# Mutating a minibinder against a bacterial YbgC/YbaW family acyl-CoA thioester hydrolase

Target sequence: MSERPKPDLRSGYAYFQLMTTRWMDNDSYRHMNNTTYYSFFDSIVNQYLIENGVLDVEKSEVIGLVAETMCRYFRSVGFPSRLNVGLRASHIGNSSVRYDVALFRDDDDEASAQGHFVHVYVDRASGRPVPIPEKLKSVVKPLYRGEV

Starting binder sequence: SAADRAQKQRIEELAMRMLRERGGPELLLREVRTRFGEPDAEEFTLTLTFSTPDAAEAAYRELLDNPDAKSVTYEPDEERGEYEVELVWRRLR

Co-folded model of the target and the binder:
């Protein structure tokens, strides 16, 4: 018999952005919640990497492919809401990174939703896994909040 | 592979229907996971945790009646008041 997972705490995350929910994010939330979560995930991960000069979809020879996604919802997010979207790296491998993203309402210490994407970094031309480039790794390391 | 895509689409539609029809206040937790591997290996998991056995059993029976829902489990925890239903779909080569 498994125990229900508990929400992550805000203090476990390394980088945050303030985002605002839209009407459709919540009124159709049963159908749209997964899409909404992955949209926030895409936004914060890609924005972080692009801002640090290590991911440019048109120019990079090394790209991340998704090997796994997961989303877990603990409570609904109201409309309109301000969300503190938190990002961390929970695993940094030779060719892969696990990015965790959590949604925190206003002053909540506990996540309303959380999940992760596992990226495998590959050569764009060949599709073969490659070691994480050093510049990319140096940008991701400050996000690291691994298993302790 | 066209048959595999159709079956995956039907499973995803089932999951969305479950969330739409059984997403009331008795639904405590929902989790969706997708894993990709090999050339075509894929696993989809829907996990629903309810606060009452009636809601969980209704969801469980609906999944069992669906011919595409091959791997469905029900795990009640009366001590915690948590009643979990899980659907797993896999595509392997």
């Amino acid at each position: 018999m498994s125990e229900r997972p508990k929400p992550d705490l805000r203090s476990g995350y390394a980088y945050f952005q303030l985002m605002t929910t839209r009407w459709m994010d919540n009124d159709s939330y049963r159908h749209m919640n997964n899409t909404t979560y992955y949209s926030f995930f895409d936004s914060i991960v890609n924005q972080y990497l692009i801002e640090n000069g290590v991911l440019d979809v048109e120019k990079s020879e090394v790209i991340g492919l998704v090997a796994e996604t997961m989303c877990r919802y603990f409570r609904s997010v109201g409309f309109p809401s301000r969300l503190n979207v938190g990002l961390r790296a929970s695993h940094i491998g030779n060719s892969s990174v696990r990015y965790d993203v959590a949604l925190f309402r206003d002053d909540d210490d506990e996540a309303s939703a959380q999940g992760h994407f596992v990226h495998v970094y590959v050569d764009r031309a060949s599709g073969r896994p490659v070691p994480i480039p050093e510049k990319l790794k140096s940008v991701v390391k400050p996000l690291y909040r691994g298993e302790v | 592979s066209a048959a595999d895509r159709a079956q995956k689409q039907r499973i995803e539609e089932l999951a969305m229907r479950m969330l739409r029809e059984r997403g009331g206040p008795e639904l405590l937790l929902r989790e969706v996971r997708t894993r990709f591997g090999e050339p075509d290996a894929e696993e989809f998991t829907l996990t629903l945790t309810f606060s009452t056995p009636d809601a969980a059993e209704a969801a469980y029976r609906e999944l069992l009646d669906n011919p595409d829902a091959k791997s469905v489990t029900y795990e009640p925890d009366e001590e915690r008041g948590e009643y979990e239903v899980e659907l797993v779909w896999r595509r392997l080569r």

All structures and effects described here are computed predictions, and none has been measured in the laboratory.

## Glu31 to Gln

Q: What does Glu31 to Gln, on the binder's first strand, do to the starting design?

A: Predicted affinity falls sharply. Glu31 lies against the target's Met70 and forms a salt bridge with its Arg72, whereas the variant has no reliable docked position. Gln is similar in size but neutral, so this particular design may depend on the charge pair.

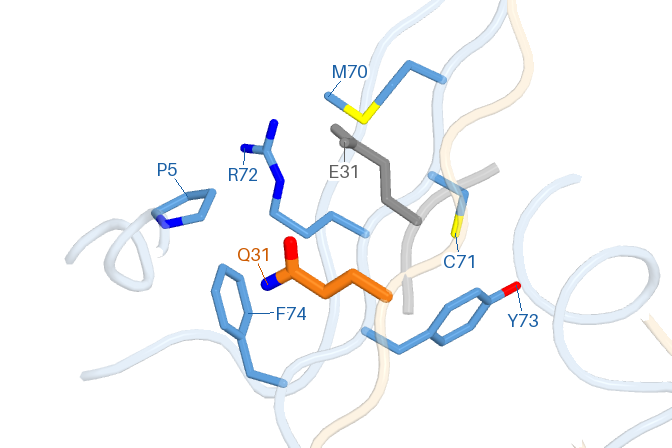
Glu31 to Gln, overlaid on the earlier pose near Met70 and Arg72, with the old side chain gray, the new one orange and target residues blue. Throughout, dashed lines are the polar contacts of just the one model drawn; only those that persist from model to model count as bonds in the text.

## Leu19 to Phe, Glu31 to Leu, Phe36 to Tyr

Q: What about Leu19 to Phe in the first helix, Glu31 to Leu, and Phe36 to Tyr in a loop?

A: The variant is a far poorer predicted binder, and its placement is uncertain. Leu19 has no lasting target contact to lose, but Leu31 cannot pair with the target's Arg72, and Tyr36 adds a hydroxyl to a ring that rests on target Val66. The individual effects cannot be separated.

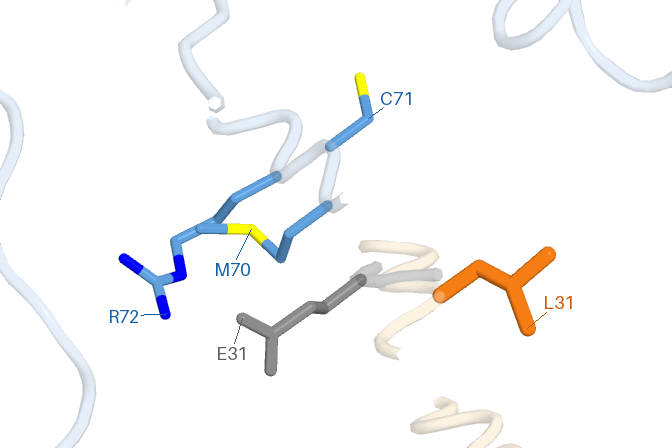
Glu31 to Leu, overlaid on the earlier pose beside target Met70, Cys71 and Arg72.

## Phe36 to Arg

Q: How does the loop take Phe36 to Arg?

A: The mutation is predicted to be tolerated, with no real gain, so the starting design remains the incumbent, the best so far. Packing against target Val66 disappears, but the backbone hydrogen bond to Ala67 survives. The main chain probably matters more here than the ring.

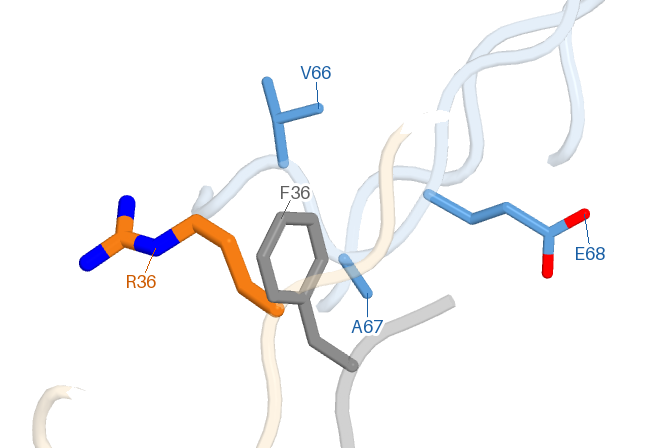
Phe36 to Arg beside target Val66, Ala67 and Glu68.

## Thr34 to Ala, Arg35 to Pro, Glu75 to Arg

Q: Suppose Thr34 to Ala and Arg35 to Pro, in the first strand, join Glu75 to Arg in the third?

A: The set is expected to hurt badly, leaving no dependable model of the complex. In the incumbent, Thr34 bonds to the backbone of target Thr69, Arg35 forms a salt bridge with Glu68, and Glu75 touches Met1. Proline removes a charge and fits strands poorly, making it a suspect, though it is not tested alone.

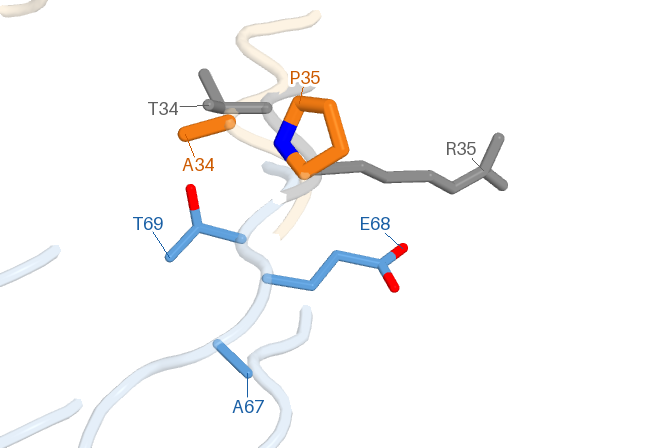
Arg35 to Pro and Thr34 to Ala beside target Ala67, Glu68 and Thr69.

## Leu29 to Phe, Arg33 to Leu, Arg80 to Phe

Q: What follows from Arg33 to Leu in the first strand, with Leu29 to Phe and Arg80 to Phe in loops?

A: The variant is predicted to bind much more weakly, and its docking is unresolved. Leu29 nestles among the target's Arg4, Pro5, Arg72 and Phe74, where a ring might crowd. The two arginines pair with target Glu68 and Glu3, which neutral replacements cannot do. Any of these changes could contribute.

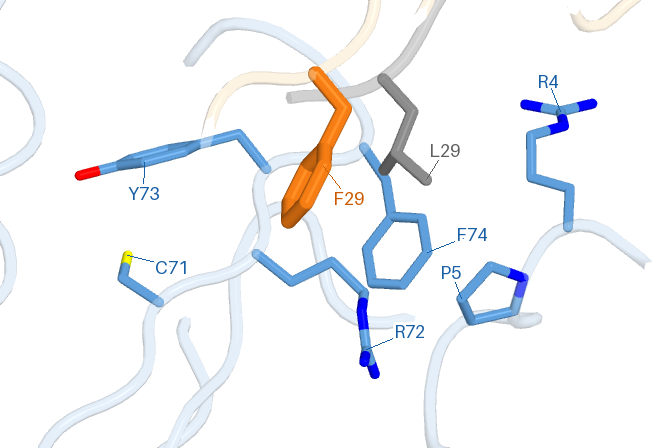
Leu29 to Phe, overlaid on the earlier pose near target Arg4, Pro5, Arg72 and Phe74.

## Val32 to Ile

Q: What is the effect of Val32 to Ile in the first strand?

A: Predicted affinity drops steeply. Val32 touches target Asn34 and bonds to the backbone of Cys71, while the variant finds no convincing fit. These contacts do not explain why one extra carbon costs so much.

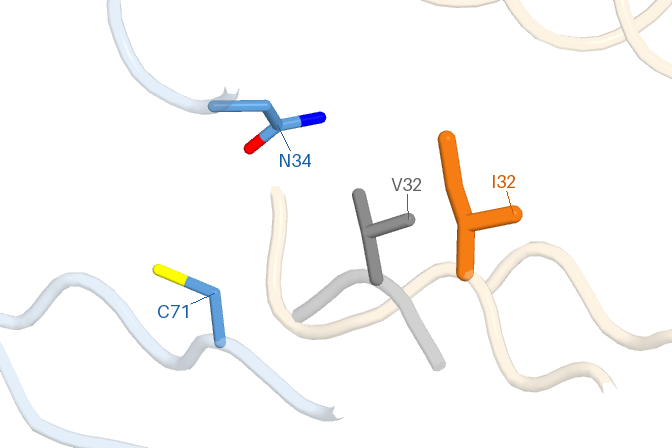
Val32 to Ile, overlaid on the earlier pose beside target Asn34 and Cys71.

## Thr49 to Asp

Q: And Thr49 to Asp, on the binder's second strand?

A: This is a better predicted binder and becomes the incumbent. Thr49 only grazes the target's Arg4, and Asp49 makes no persistent contact. Longer-range attraction between the new negative charge and Arg4 is plausible, but direct contacts do not account for the gain.

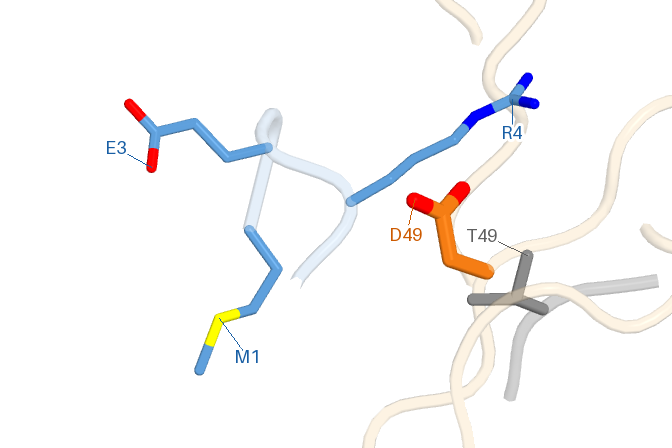
Thr49 to Asp near target Met1, Glu3 and Arg4.

## Glu13 to Arg

Q: What does the charge reversal Glu13 to Arg do in the first helix?

A: Predicted affinity is essentially unchanged, and the incumbent stays. Neither side chain keeps in touch with the target, which probably explains why the charge matters so little.

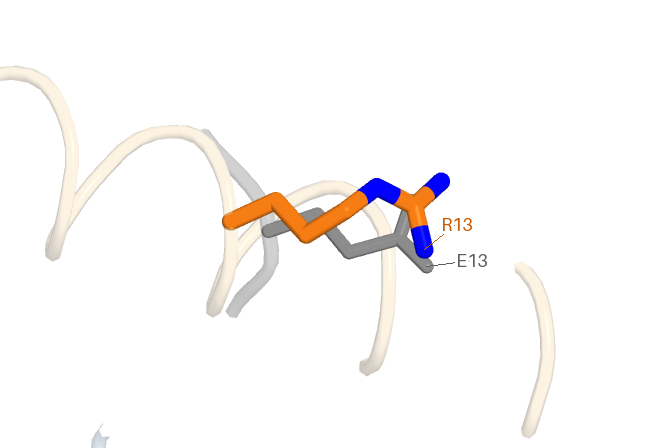
Glu13 to Arg, with no target residue close enough to draw.

## Arg30 to Ile

Q: How does Arg30 to Ile fare at the start of the first strand?

A: It is predicted to be damaging. Both residues lie against target Tyr73 and bond to its backbone, but the binder shifts. Its Met16 gains contacts with target Tyr37 and Tyr73, while its Arg20 leaves target His31. The cost may come from this repositioning.

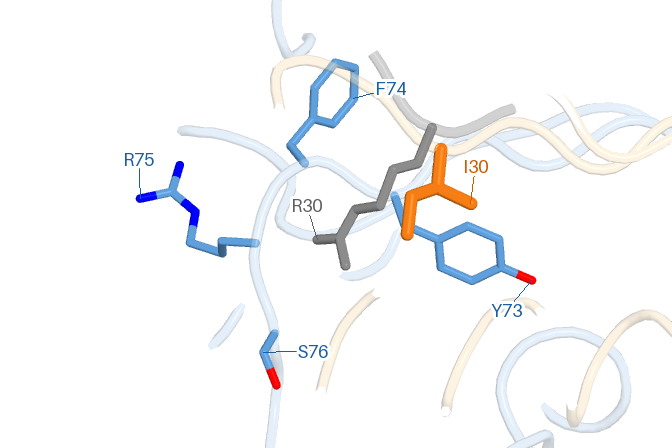
Arg30 to Ile beside target Tyr73, Phe74, Arg75 and Ser76.

## Glu12 to Ala, Met16 to Gln, Val32 to Ile

Q: What if the helix mutations Glu12 to Ala and Met16 to Gln accompany Val32 to Ile?

A: Together they are expected to hurt greatly. Position 12 stays clear of the target. Met16 rests on target Asn34, whereas Gln16 merely brushes Asn33, and Ile32 trades Tyr73 for Asn34 as the binder moves. A new salt bridge from Asp49 to target Arg4 is not enough to compensate, and no single mutation can be blamed.

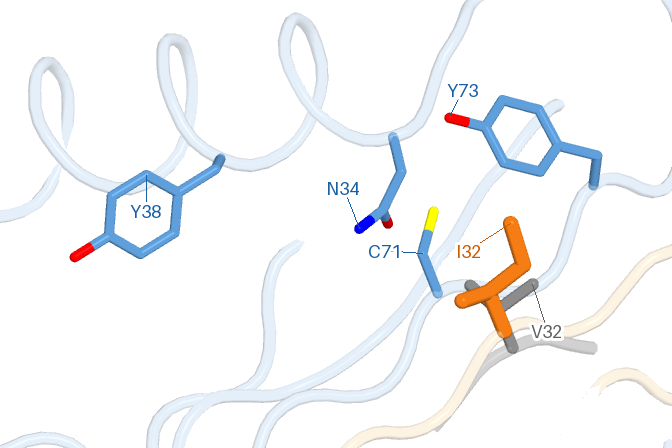
Val32 to Ile among target Asn34, Tyr38, Cys71 and Tyr73.

## Asp49 to Tyr

Q: Back on the second strand, what does Asp49 to Tyr bring?

A: It brings a large fall in predicted affinity. Neither residue holds a stable target contact, yet the binder shifts, and its Val32 and Arg35 lose their packing on target Tyr73 and Glu68. Since Asp outperforms both Thr and Tyr, negative charge may help indirectly.

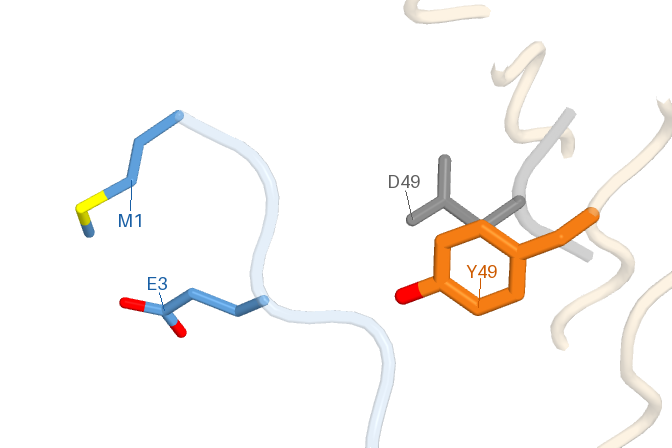
Asp49 to Tyr near target Met1 and Glu3.

## Arg30 to Ile, Glu31 to Gln, Val32 to Ile

Q: What happens when Arg30 to Ile, Glu31 to Gln and Val32 to Ile are combined along the first strand?

A: The variant is predicted to bind more tightly and takes over as the incumbent. Both isoleucines preserve the backbone bonds and the packing on target Tyr73. Gln31 replaces the salt bridge to Arg72 with a hydrogen bond and packing, while the binder's Met16 reaches Tyr73 and its Leu19 reaches Arg75 and Ser76.

Each mutation alone is predicted to hurt an earlier design, so their effects seem to depend on one another, on Asp49, or on both.

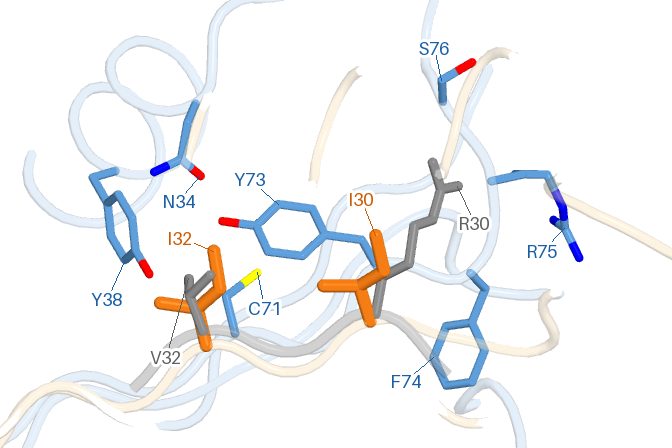
Val32 to Ile and Arg30 to Ile near target Asn34, Cys71, Tyr73 and Arg75.

## Ile32 to Lys

Q: What comes of Ile32 to Lys, in the middle of that strand?

A: The mutation is predicted to be severely damaging, and no trustworthy pose emerges. Ile32 sits against target Tyr73 while bonding to the Cys71 backbone. Lysine probably puts a charge in a sheltered spot and supports the strand less well than a branched residue.

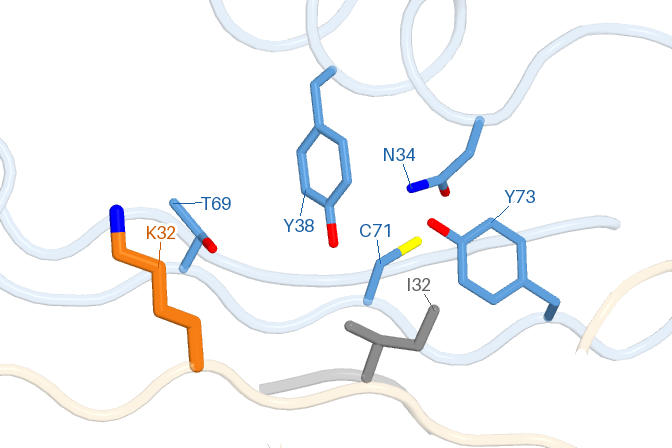
Ile32 to Lys, overlaid on the earlier pose near target Asn34, Tyr38, Cys71 and Tyr73.

## Thr34 to Ile

Q: Further along the strand, how does Thr34 to Ile perform?

A: Predicted affinity rises, and this variant becomes the incumbent. The backbone bond to target Thr69 persists as the binder resettles. Met16 moves from target Tyr73 to Thr35 and Tyr38, and Leu19 from Arg75 and Ser76 to Asn34. Ile keeps threonine's strand-friendly branching without its hydroxyl, which may help the two proteins' helices meet.

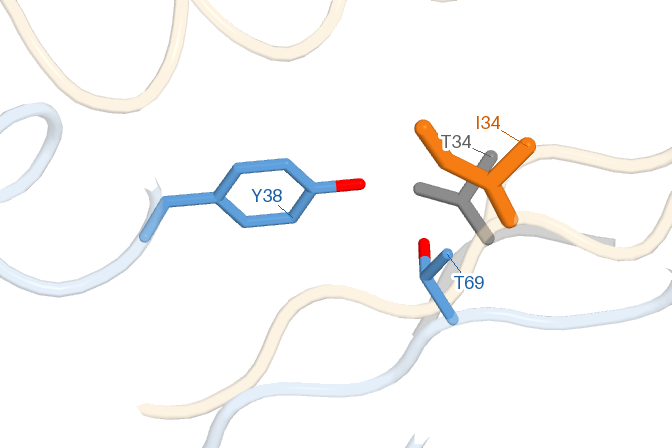
Thr34 to Ile beside target Tyr38 and Thr69.

## Gly81 to Ala

Q: What does Gly81 to Ala do at the start of the fourth strand?

A: It makes a much poorer predicted binder. The Gly81 backbone hydrogen-bonds to target Arg4, which Ala81 scarcely reaches. The binder also shifts, pulling Met16 off target Tyr38 and Leu19 off Asn34 and Tyr73. This position may need a backbone shape that glycine adopts most easily.

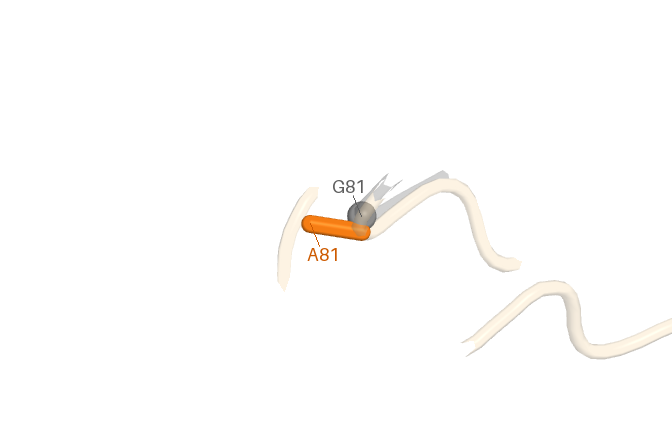
Gly81 to Ala, with the old binder overlaid on the new pose and no target residue close enough to draw.

## Met16 to Gln

Q: How does the first helix respond to Met16 to Gln alone?

A: The change is predicted to be tolerated, without displacing the incumbent. Met16 presses on target Thr35 and Tyr38, while Gln16 only skims them and Asn34. Close hydrophobic packing here therefore seems dispensable in this design.

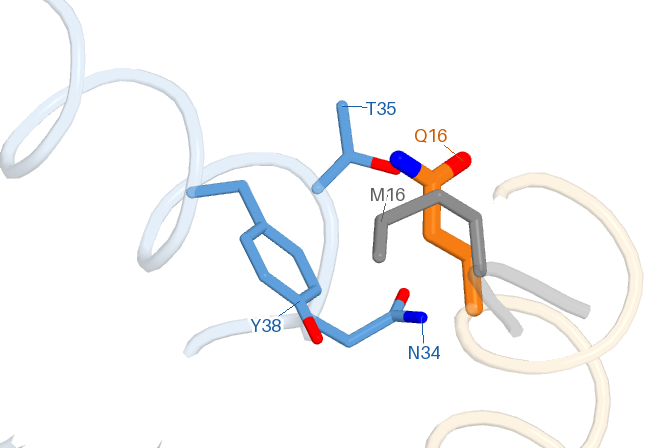
Met16 to Gln beside target Asn34, Thr35 and Tyr38.

## Ile32 to Val

Q: What if Ile32 to Val restores the strand's original residue?

A: Predicted affinity holds about level, and Ile32 is kept. Both residues make the backbone bond to target Cys71. Either branched hydrophobic side chain now seems to serve, although the starting design strongly favors Val.

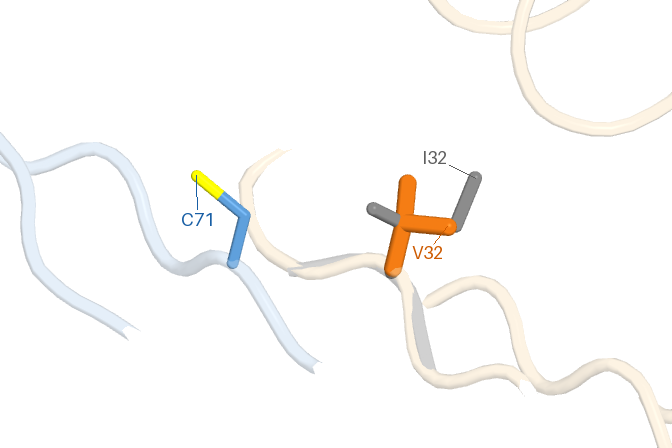
Ile32 to Val beside target Cys71.

## Arg80 to Ile

Q: What about Arg80 to Ile, in the loop before the fourth strand?

A: The variant is predicted to bind far more weakly. The backbone bond from Arg80 to target Arg4 gives way to Ile80 packing on Ser2 and Glu3. The binder shifts, and its Pro25 loses target Tyr29 and His31. A branched residue may distort this loop, and losing positive charge near Glu3 may also matter.

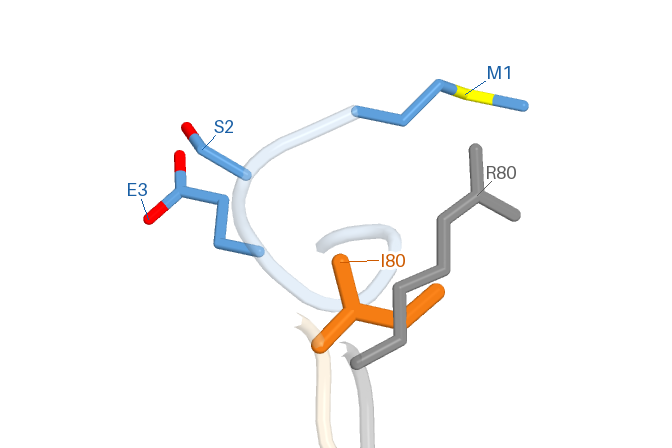
Arg80 to Ile beside target Met1, Ser2 and Glu3.

## The resulting design

The best design carries Arg30 to Ile, Glu31 to Gln, Val32 to Ile, Thr34 to Ile and Thr49 to Asp. It is a far better predicted binder than the starting design, with a confidently modelled interface.

Final sequence: SAADRAQKQRIEELAMRMLRERGGPELLLIQIRIRFGEPDAEEFTLTLDFSTPDAAEAAYRELLDNPDAKSVTYEPDEERGEYEVELVWRRLR

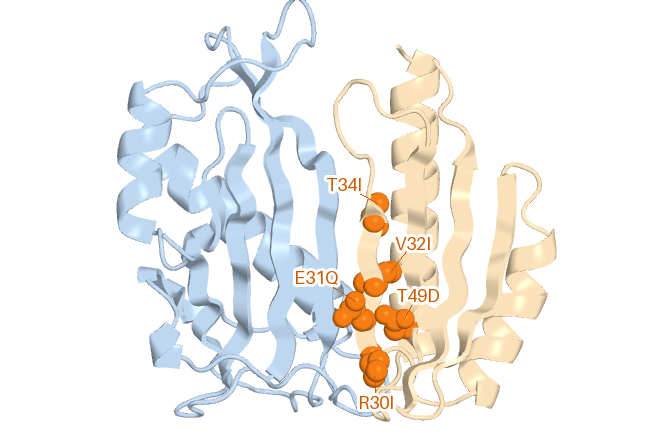
The whole final complex, with the target pale blue, the binder pale orange and side chains that differ from the start as orange spheres.

## What this target wants

The predictions favor a strand paired with the target's own, with binder positions 30, 32, 34 and 36 bonding to the backbones of Tyr73, Cys71, Thr69 and Ala67. Branched hydrophobic residues suit 32 and 34, while 36 accepts Phe or Arg. Ile30 and Gln31 are favored only in combination, with Gln31 hydrogen-bonding to target Arg72. Arg33 and Arg35 supply positive partners for target Glu68.

Around that strand, the models favor keeping Arg80 and Gly81, whose backbones hold target Arg4, and Asp49, whose benefit appears indirect. Leu19 and Met16 rest on the target's helix, though Gln also serves at 16.

The predictions argue against Lys32, Tyr49, Ile80 and Ala81, and less directly against proline in the pairing strand. Even a conservative mutation there needs judging in its own background, because the same change can be predicted to hurt one design and be tolerated in another.